Q: The target is the bacterial ribosomal silencing factor RsfS: MSFSYQIAKKASKLAFSKKAEDILIIEIKDLTSISDYFVICTANSAIHAKTIYETILDGFISEEKPYRTEGLNNSSWIIMDYVNVVIHIFQEKERNYYSIERLWDDGNFEKFKNVE

The starting design is a 66-residue minibinder: MEINLKDRRKSRILKRLLRKIRKKLKKKGREEEFEEIKEEYIKYVIENNLSIQEIFDVYPFLEKLI

Backbone model:
């Protein structure tokens, strides 16, 4: 199992622990031999999105900081960029509006085990 | 004009969005417009240093022109 995949799985478990919905791990295939991952999940409110964000941030605090964070102000779509893994926390309306997972429909999709 | 952004994440996303635009133009018989649209979109992203979220926010306005 790759290190990047283990990060994606850890982020997914942390999001699940705070009741994030529709948690999706996408393996991003590009021209390189190294795979990146997206973790996409859904929150039901700005406060819920922020809770998921803080839980993930705290879960990695002894390992690394995000290279980049976007969207904290209104928390409708939070991005946590850990370089090889990018975590997307959407409120439901924004998840449906942007549908970014459709851009990667040729990628490998994994629904997190406890999300049906 | 090639996609040559310093940020791999932005570049990867932009390539995918532009591929969707090209397919839509081709389906409408307007593929010859693609290079001009691509150049303007890339220029706007670079000149304004758009974030990932801003790239996605601008995209629907561009798609509306198609």
């Amino acid at each position: 199992m790759s290190f990047s995949y283990q990060i994606a799985k850890k982020a997914s478990k942390l999001a699940f622990s705070k009741k994030a919905e529709d948690i999706l791990i996408i393996e991003i295939k590009d021209l390189t031999s190294i795979s990146d991952y997206f973790v996409i999940c859904t929150a039901n409110s700005a406060i819920h999105a922020k809770t998921i964000y803080e839980t993930i941030l705290d879960g990695f605090i002894s390992e690394e900081k995000p290279y980049r964070t976007e969207g904290l102000n209104n928390s409708s779509w939070i991005i946590m960029d850990y370089v090889n893994v990018v975590i997307h926390i959407f409120q439901e309306k924004e998840r449906n509006y942007y549908s970014i997972e459709r851009l990667w429909d040729d990628g490998n999709f994994e629904k997190f085990k406890n999300v049906e | 004009m090639e996609i040559n952004l310093k940020d791999r994440r932005k570049s990867r996303i932009l390539k995918r969005l532009l591929r969707k635009i090209r397919k839509k133009l081709k389906k409408k018989g307007r593929e010859e417009e693609f290079e001009e649209i691509k150049e303007e979109y890339i220029k706007y992203v670079i000149e304004n240093n758009l974030s990932i979220q801003e790239i996605f926010d601008v995209y629907p306005f561009l798609e509306k022109l198609i």

How does it sit?

A: It has no reliable placement on RsfS. All structures and changes in binding here come from computation, not measurement. Each variant alters the binder and is compared with the incumbent, the best design so far.

Q: What does Gln53Ile do, in helix 3, where the glutamine has no assignable contacts?

A: It is computed to be unfavorable. The binder remains unplaced, so contacts offer no explanation.

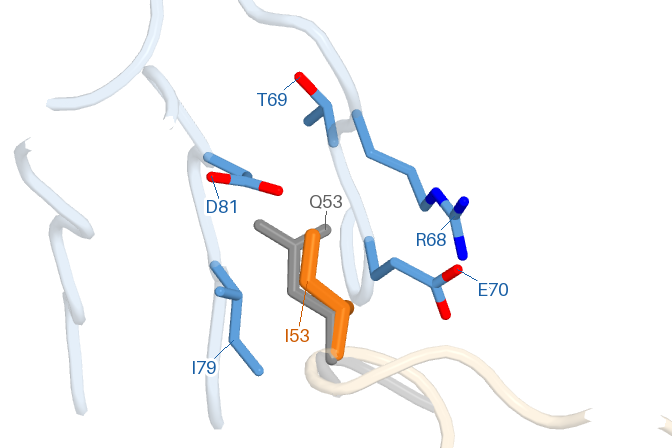
Gln53Ile, with the old binder overlaid on the new pose, near target Arg68, Glu70 and Ile79 (old side chain gray, new orange, target residues blue). These views use one predicted model apiece and draw its polar contacts as dashes; only those that persist from model to model count as bonds in the text.

Q: And Arg16Ile in helix 1 with Ile52Val in helix 3, neither having a known partner?

A: This pair is also computed to be unfavorable, and no dependable pose emerges.

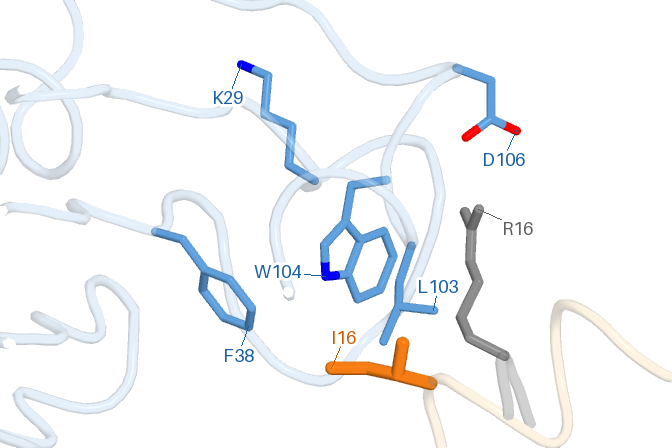
Arg16Ile near target Leu103, Trp104 and Asp106.

Q: What if those positions take Arg16Asp and Ile52Phe?

A: Again the computed effect is unfavorable. Placement stays uncertain, so the starting design remains the incumbent.

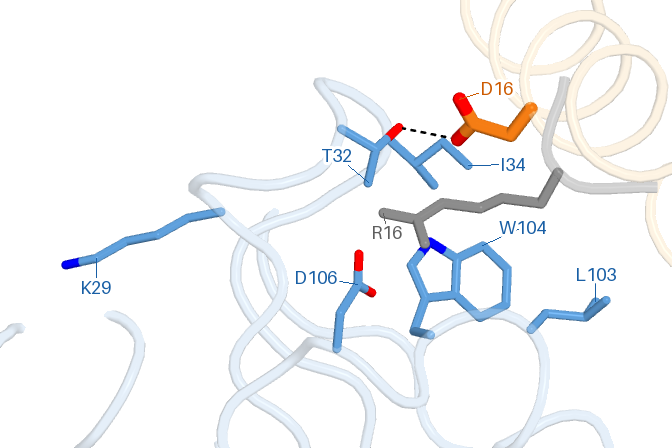
Arg16Asp near target Lys29, Trp104 and Asp106.

Q: Phe56 in helix 3 also lacks defined contacts. How does Phe56Tyr fare?

A: It is computed to be strongly favorable and becomes the incumbent. The binder now has a defined pose, with Tyr56 against the target's Trp77, Ile100 and Leu103 and hydrogen-bonded to Trp104. The ring probably fills a hydrophobic patch while the added hydroxyl fixes its orientation.

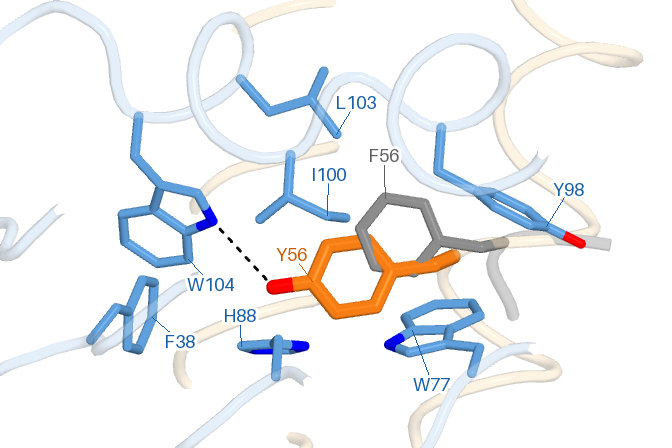
Phe56Tyr among target Trp77, Ile100, Leu103 and Trp104.

Q: Loop residue Asp7 forms a salt bridge with the target's Arg68, and Leu17 in helix 1 rests on its Leu103. What about Asp7Leu with Leu17Met?

A: They are computed to be strongly unfavorable, and the pose becomes uncertain. The lost charge pair, the more flexible methionine, or both could be responsible.

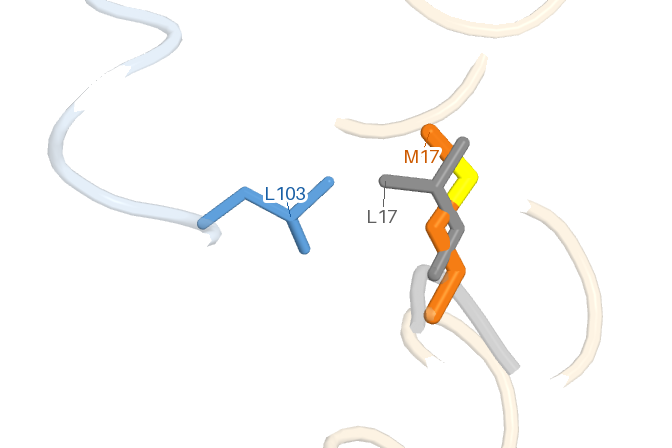
Leu17Met beside target Leu103.

Q: Arg9 in helix 1 pairs with the target's Asp36 and Asp81, hydrogen-bonds to the Val83 backbone and touches Val86. Arg16 meets the target's Trp104 and Asp106. What of Arg9Phe with Arg16Trp?

A: The computed result is highly unfavorable, with no trustworthy pose. Two bulky rings may crowd the interface, though their effects cannot be separated.

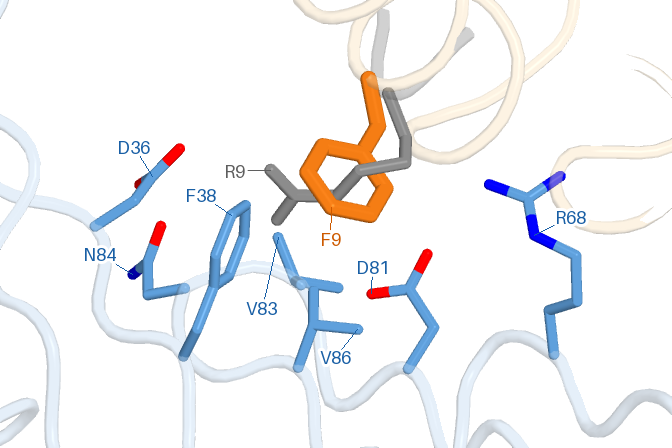
Arg9Phe, overlaid on the earlier pose, near target Asp36, Asp81 and Val86.

Q: Ile52 lies against the target's Arg68, Glu70 and Ile79, with a backbone hydrogen bond to Glu70. What happens when Ile52Val accompanies Arg9Asn?

A: This is computed to be unfavorable. Asn9 keeps only Val86, and Val52 loses Arg68. The binder's Asp7 now lies near the like-charged target Asp81, and its Lys20 loses a salt bridge to target Asp105. Shorter side chains may loosen the fit, despite some new contacts elsewhere.

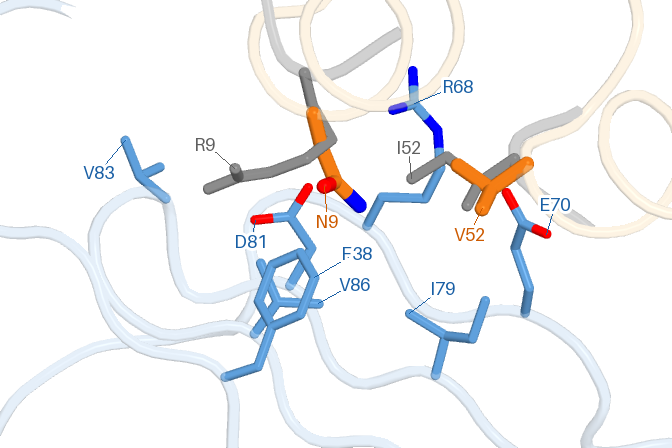
Arg9Asn and Ile52Val near target Glu70, Ile79, Asp81 and Val86.

Q: Neighboring Gln53 touches the target's Glu70, Trp77 and Ile79, with backbone-involving hydrogen bonds to the first two. How do Ile52Phe and Gln53Phe fare together?

A: They are computed to be very unfavorable, leaving the binder without a clear placement. Adjacent rings may be too large to lie against these target strands.

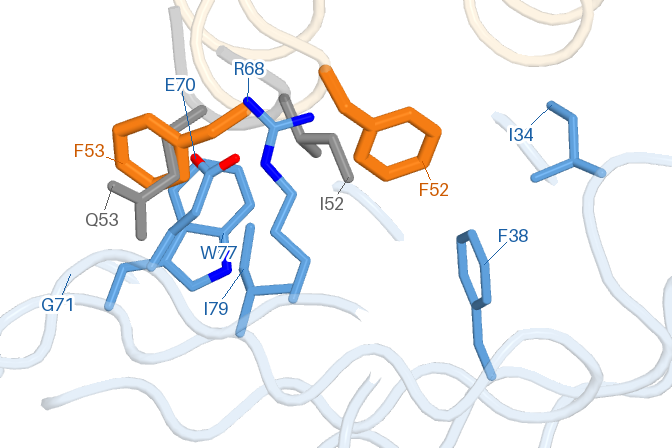
Ile52Phe and Gln53Phe near target Glu70, Trp77 and Ile79.

Q: Ile46 in helix 2 makes no consistent contact with RsfS. What does Ile46Lys do?

A: It is computed to be strongly unfavorable, and the pose is no longer reliable. Interface contacts do not explain this; perhaps the isoleucine supports the binder's own fold.

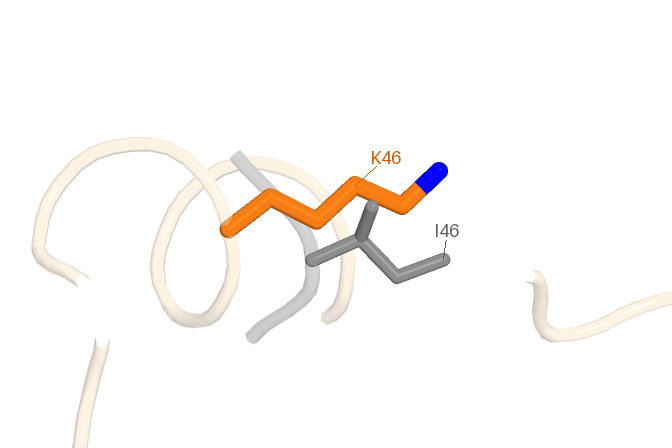
Ile46Lys, with no target residue close enough to draw.

Q: Arg12 in helix 1 lies against the target's Asp36 and forms a salt bridge with it. And Arg12Ile?

A: That substitution is computed to be markedly unfavorable, with placement in doubt. Isoleucine cannot pair with the carboxylate, which suggests that this acidic spot needs a long, positive partner.

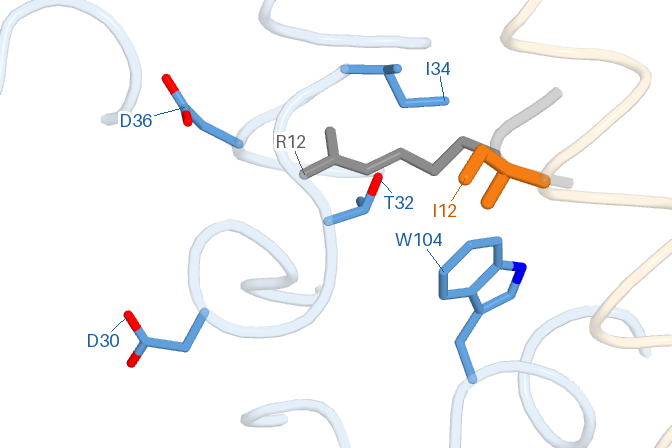
Arg12Ile near target Asp30, Asp36 and Trp104.

Q: Lys20 in helix 1 touches the target's Leu103 and pairs with Asp105. What about Lys20Gln with Ile52Leu, at the position beside target Glu70 and Ile79?

A: Together they are computed to be very unfavorable, and no clear pose survives. One removes a charge and the other moves a side-chain branch; either might matter.

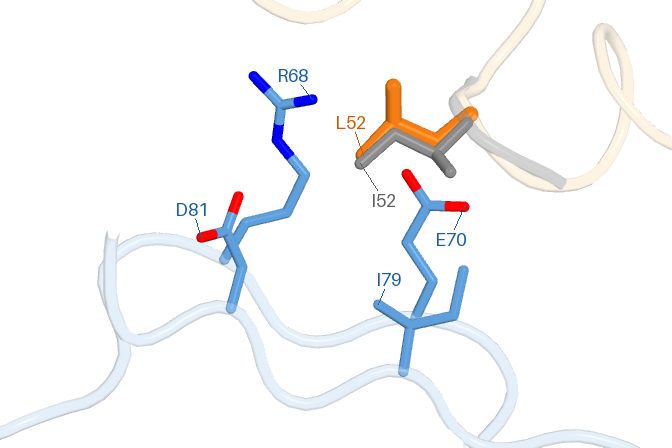
Ile52Leu near target Arg68, Glu70 and Ile79.

Q: Ile13 in helix 1 only grazes the target's Trp104. What comes of Ile13Val with Lys20Arg, at the position facing target Leu103 and Asp105?

A: The pair is computed to be strongly unfavorable. Val13 still grazes Trp104, but Arg20 loses both lysine contacts and approaches the target's Arg102. The binder's Tyr59 also leaves Leu103. Charge repulsion is plausible, though the valine may contribute.

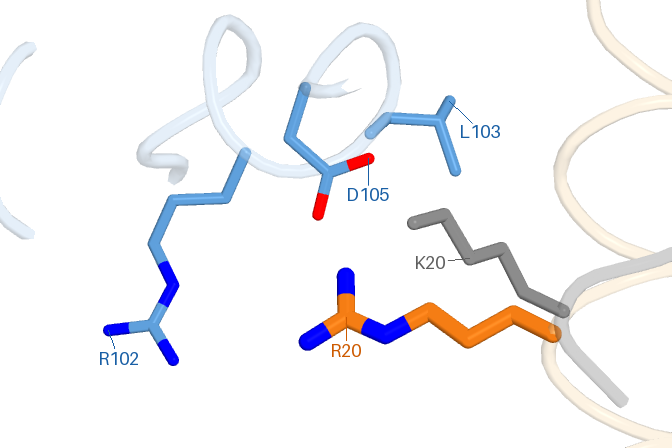
Lys20Arg near target Arg102, Leu103 and Asp105.

Q: How does Leu17Pro fare, replacing the leucine on the target's Leu103?

A: Its computed effect is highly unfavorable, and the pose is unresolved. Proline gives up hydrophobic reach and lacks a backbone NH, so it probably distorts helix 1.

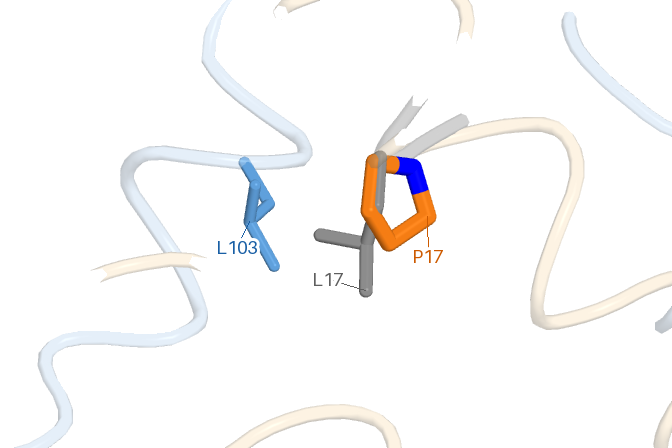
Leu17Pro beside target Leu103.

Q: And Ile52Asn alone, where isoleucine meets the target's Arg68, Glu70 and Ile79?

A: It is computed to be strongly unfavorable, without a dependable pose. A polar amide probably cannot replace the packing against Ile79 and the nonpolar stems of the charged residues.

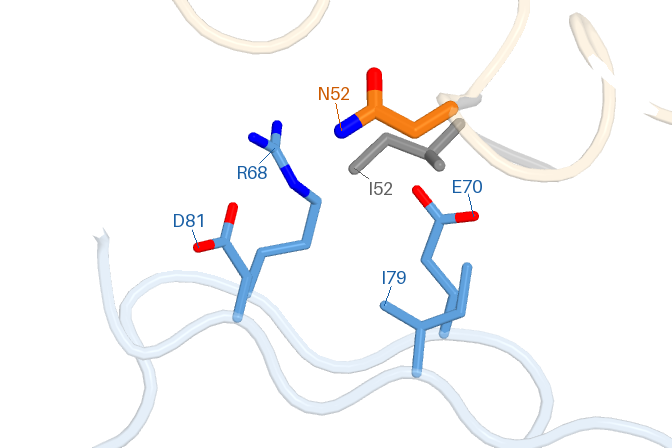
Ile52Asn, overlaid on the earlier pose, near target Arg68, Glu70 and Ile79.

Q: Arg16 lies on the target's Trp104 and pairs with Asp106, while Pro60 in helix 3 just brushes its Tyr97. What about Arg16Asn with Pro60Lys?

A: This variant is computed to be strongly favorable and takes over as the incumbent. Asn16 gives up the salt bridge but keeps Trp104 and hydrogen-bonds to the target's Leu103 backbone. Lys60 lies along target Tyr97 and Tyr98, hydrogen-bonding to the Tyr97 backbone. The binder's Arg12 also gains target Ile28, and Ile13 settles against Trp104. Both helices seem to fit more closely, but neither substitution can be credited alone.

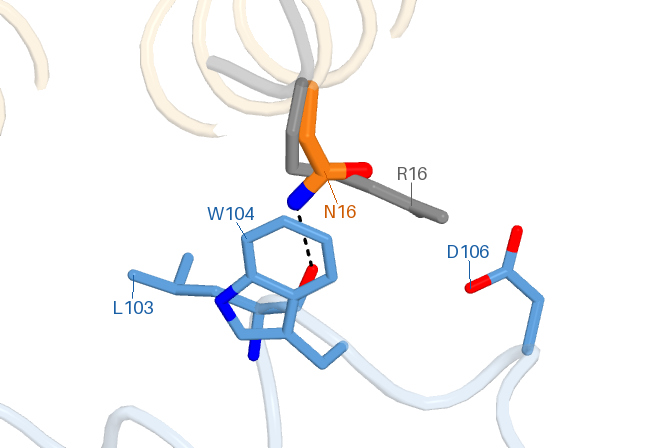
Arg16Asn near target Leu103, Trp104 and Asp106.

Q: Arg19 in helix 1 forms a salt bridge with the target's Asp106. What does Arg19Asn do?

A: It is computed to be roughly neutral, so the incumbent stays. Asn19 has no lasting target contact. The bridge may be worth little because water competes for exposed charges.

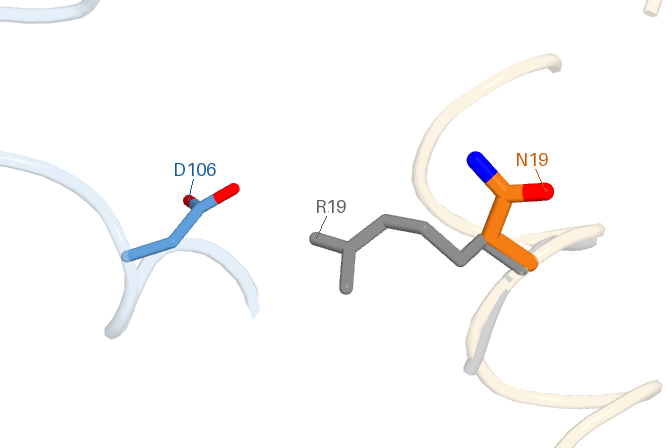
Arg19Asn near target Asp106.

Q: What about Asp7Gln with Lys20Tyr, replacing the salt-bridge partners of the target's Arg68 and Asp105?

A: The computed outcome is very unfavorable. Gln7 has no stable partner. Tyr20 keeps Leu103 and hydrogen-bonds to the target's Asp105 and Arg102 backbone, while the binder's Leu17 loses Leu103 and Ile52 loses Arg68. The new bonds apparently fail to repay the lost charge pairs and packing.

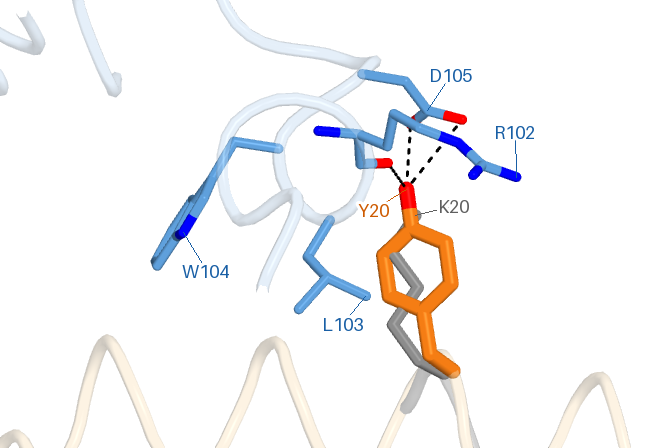
Lys20Tyr near target Arg102, Leu103 and Asp105.

Q: Arg9 reaches the target's Asp36, Asp81, Val83 and Val86, whereas Lys24 in helix 1 has no regular partner. How do Arg9Leu and Lys24Leu fare?

A: They are computed to be about neutral and are not carried forward. Leu9 nestles against the target's Phe38, Asp81 and Val86, and Leu24 makes no steady contact. Hydrophobic packing may offset the lost salt bridges, so charge at position 9 seems replaceable if the shape fits.

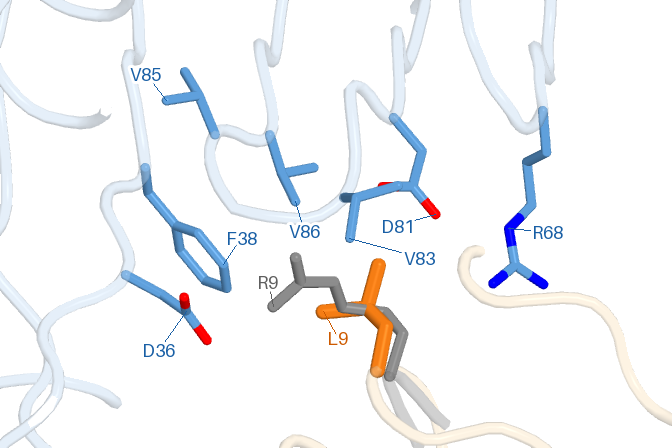
Arg9Leu near target Phe38, Asp81 and Val86.

Q: Which design is best overall?

A: The one carrying Phe56Tyr, Arg16Asn and Pro60Lys, which has a confidently modelled interface and is predicted to bind far better than the start: MEINLKDRRKSRILKNLLRKIRKKLKKKGREEEFEEIKEEYIKYVIENNLSIQEIYDVYKFLEKLI

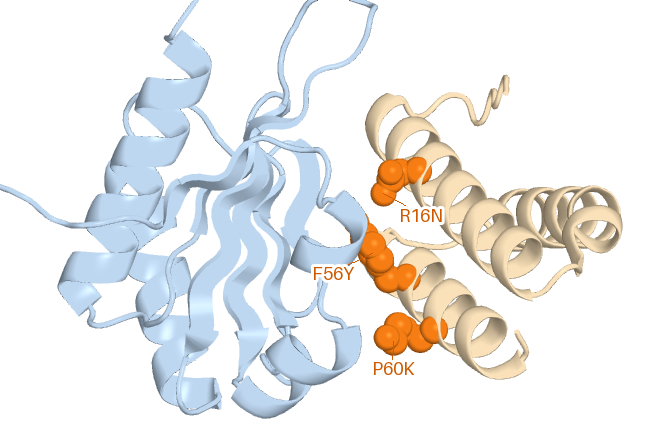
The final complex, with the target pale blue, the binder pale orange and the changed side chains as orange spheres.

Q: What does this target want from a binder?

A: The predictions favor two helices flanking the target's Leu103 and Trp104. On binder helix 3, the clearest preference is Tyr56, combining a ring with a hydrogen-bonding hydroxyl. Hydrophobic Ile52 and polar Gln53 fit the target strands around Glu70 and Ile79, and Lys60, introduced together with Asn16, reaches the target's Tyr97 and Tyr98.

On helix 1, they favor positive Arg12 at target Asp36, a compact amide at 16, and Leu17 against target Leu103. Asp7 and Lys20 look worth keeping for their salt bridges, although they change only in paired substitutions. Position 9 appears to accept arginine or leucine, and Arg19 seems dispensable.

The predictions argue against proline at 17, a polar side chain at 52, paired bulky rings at 9 and 16 or at 52 and 53, and lysine at 46, even though that position lies away from the interface.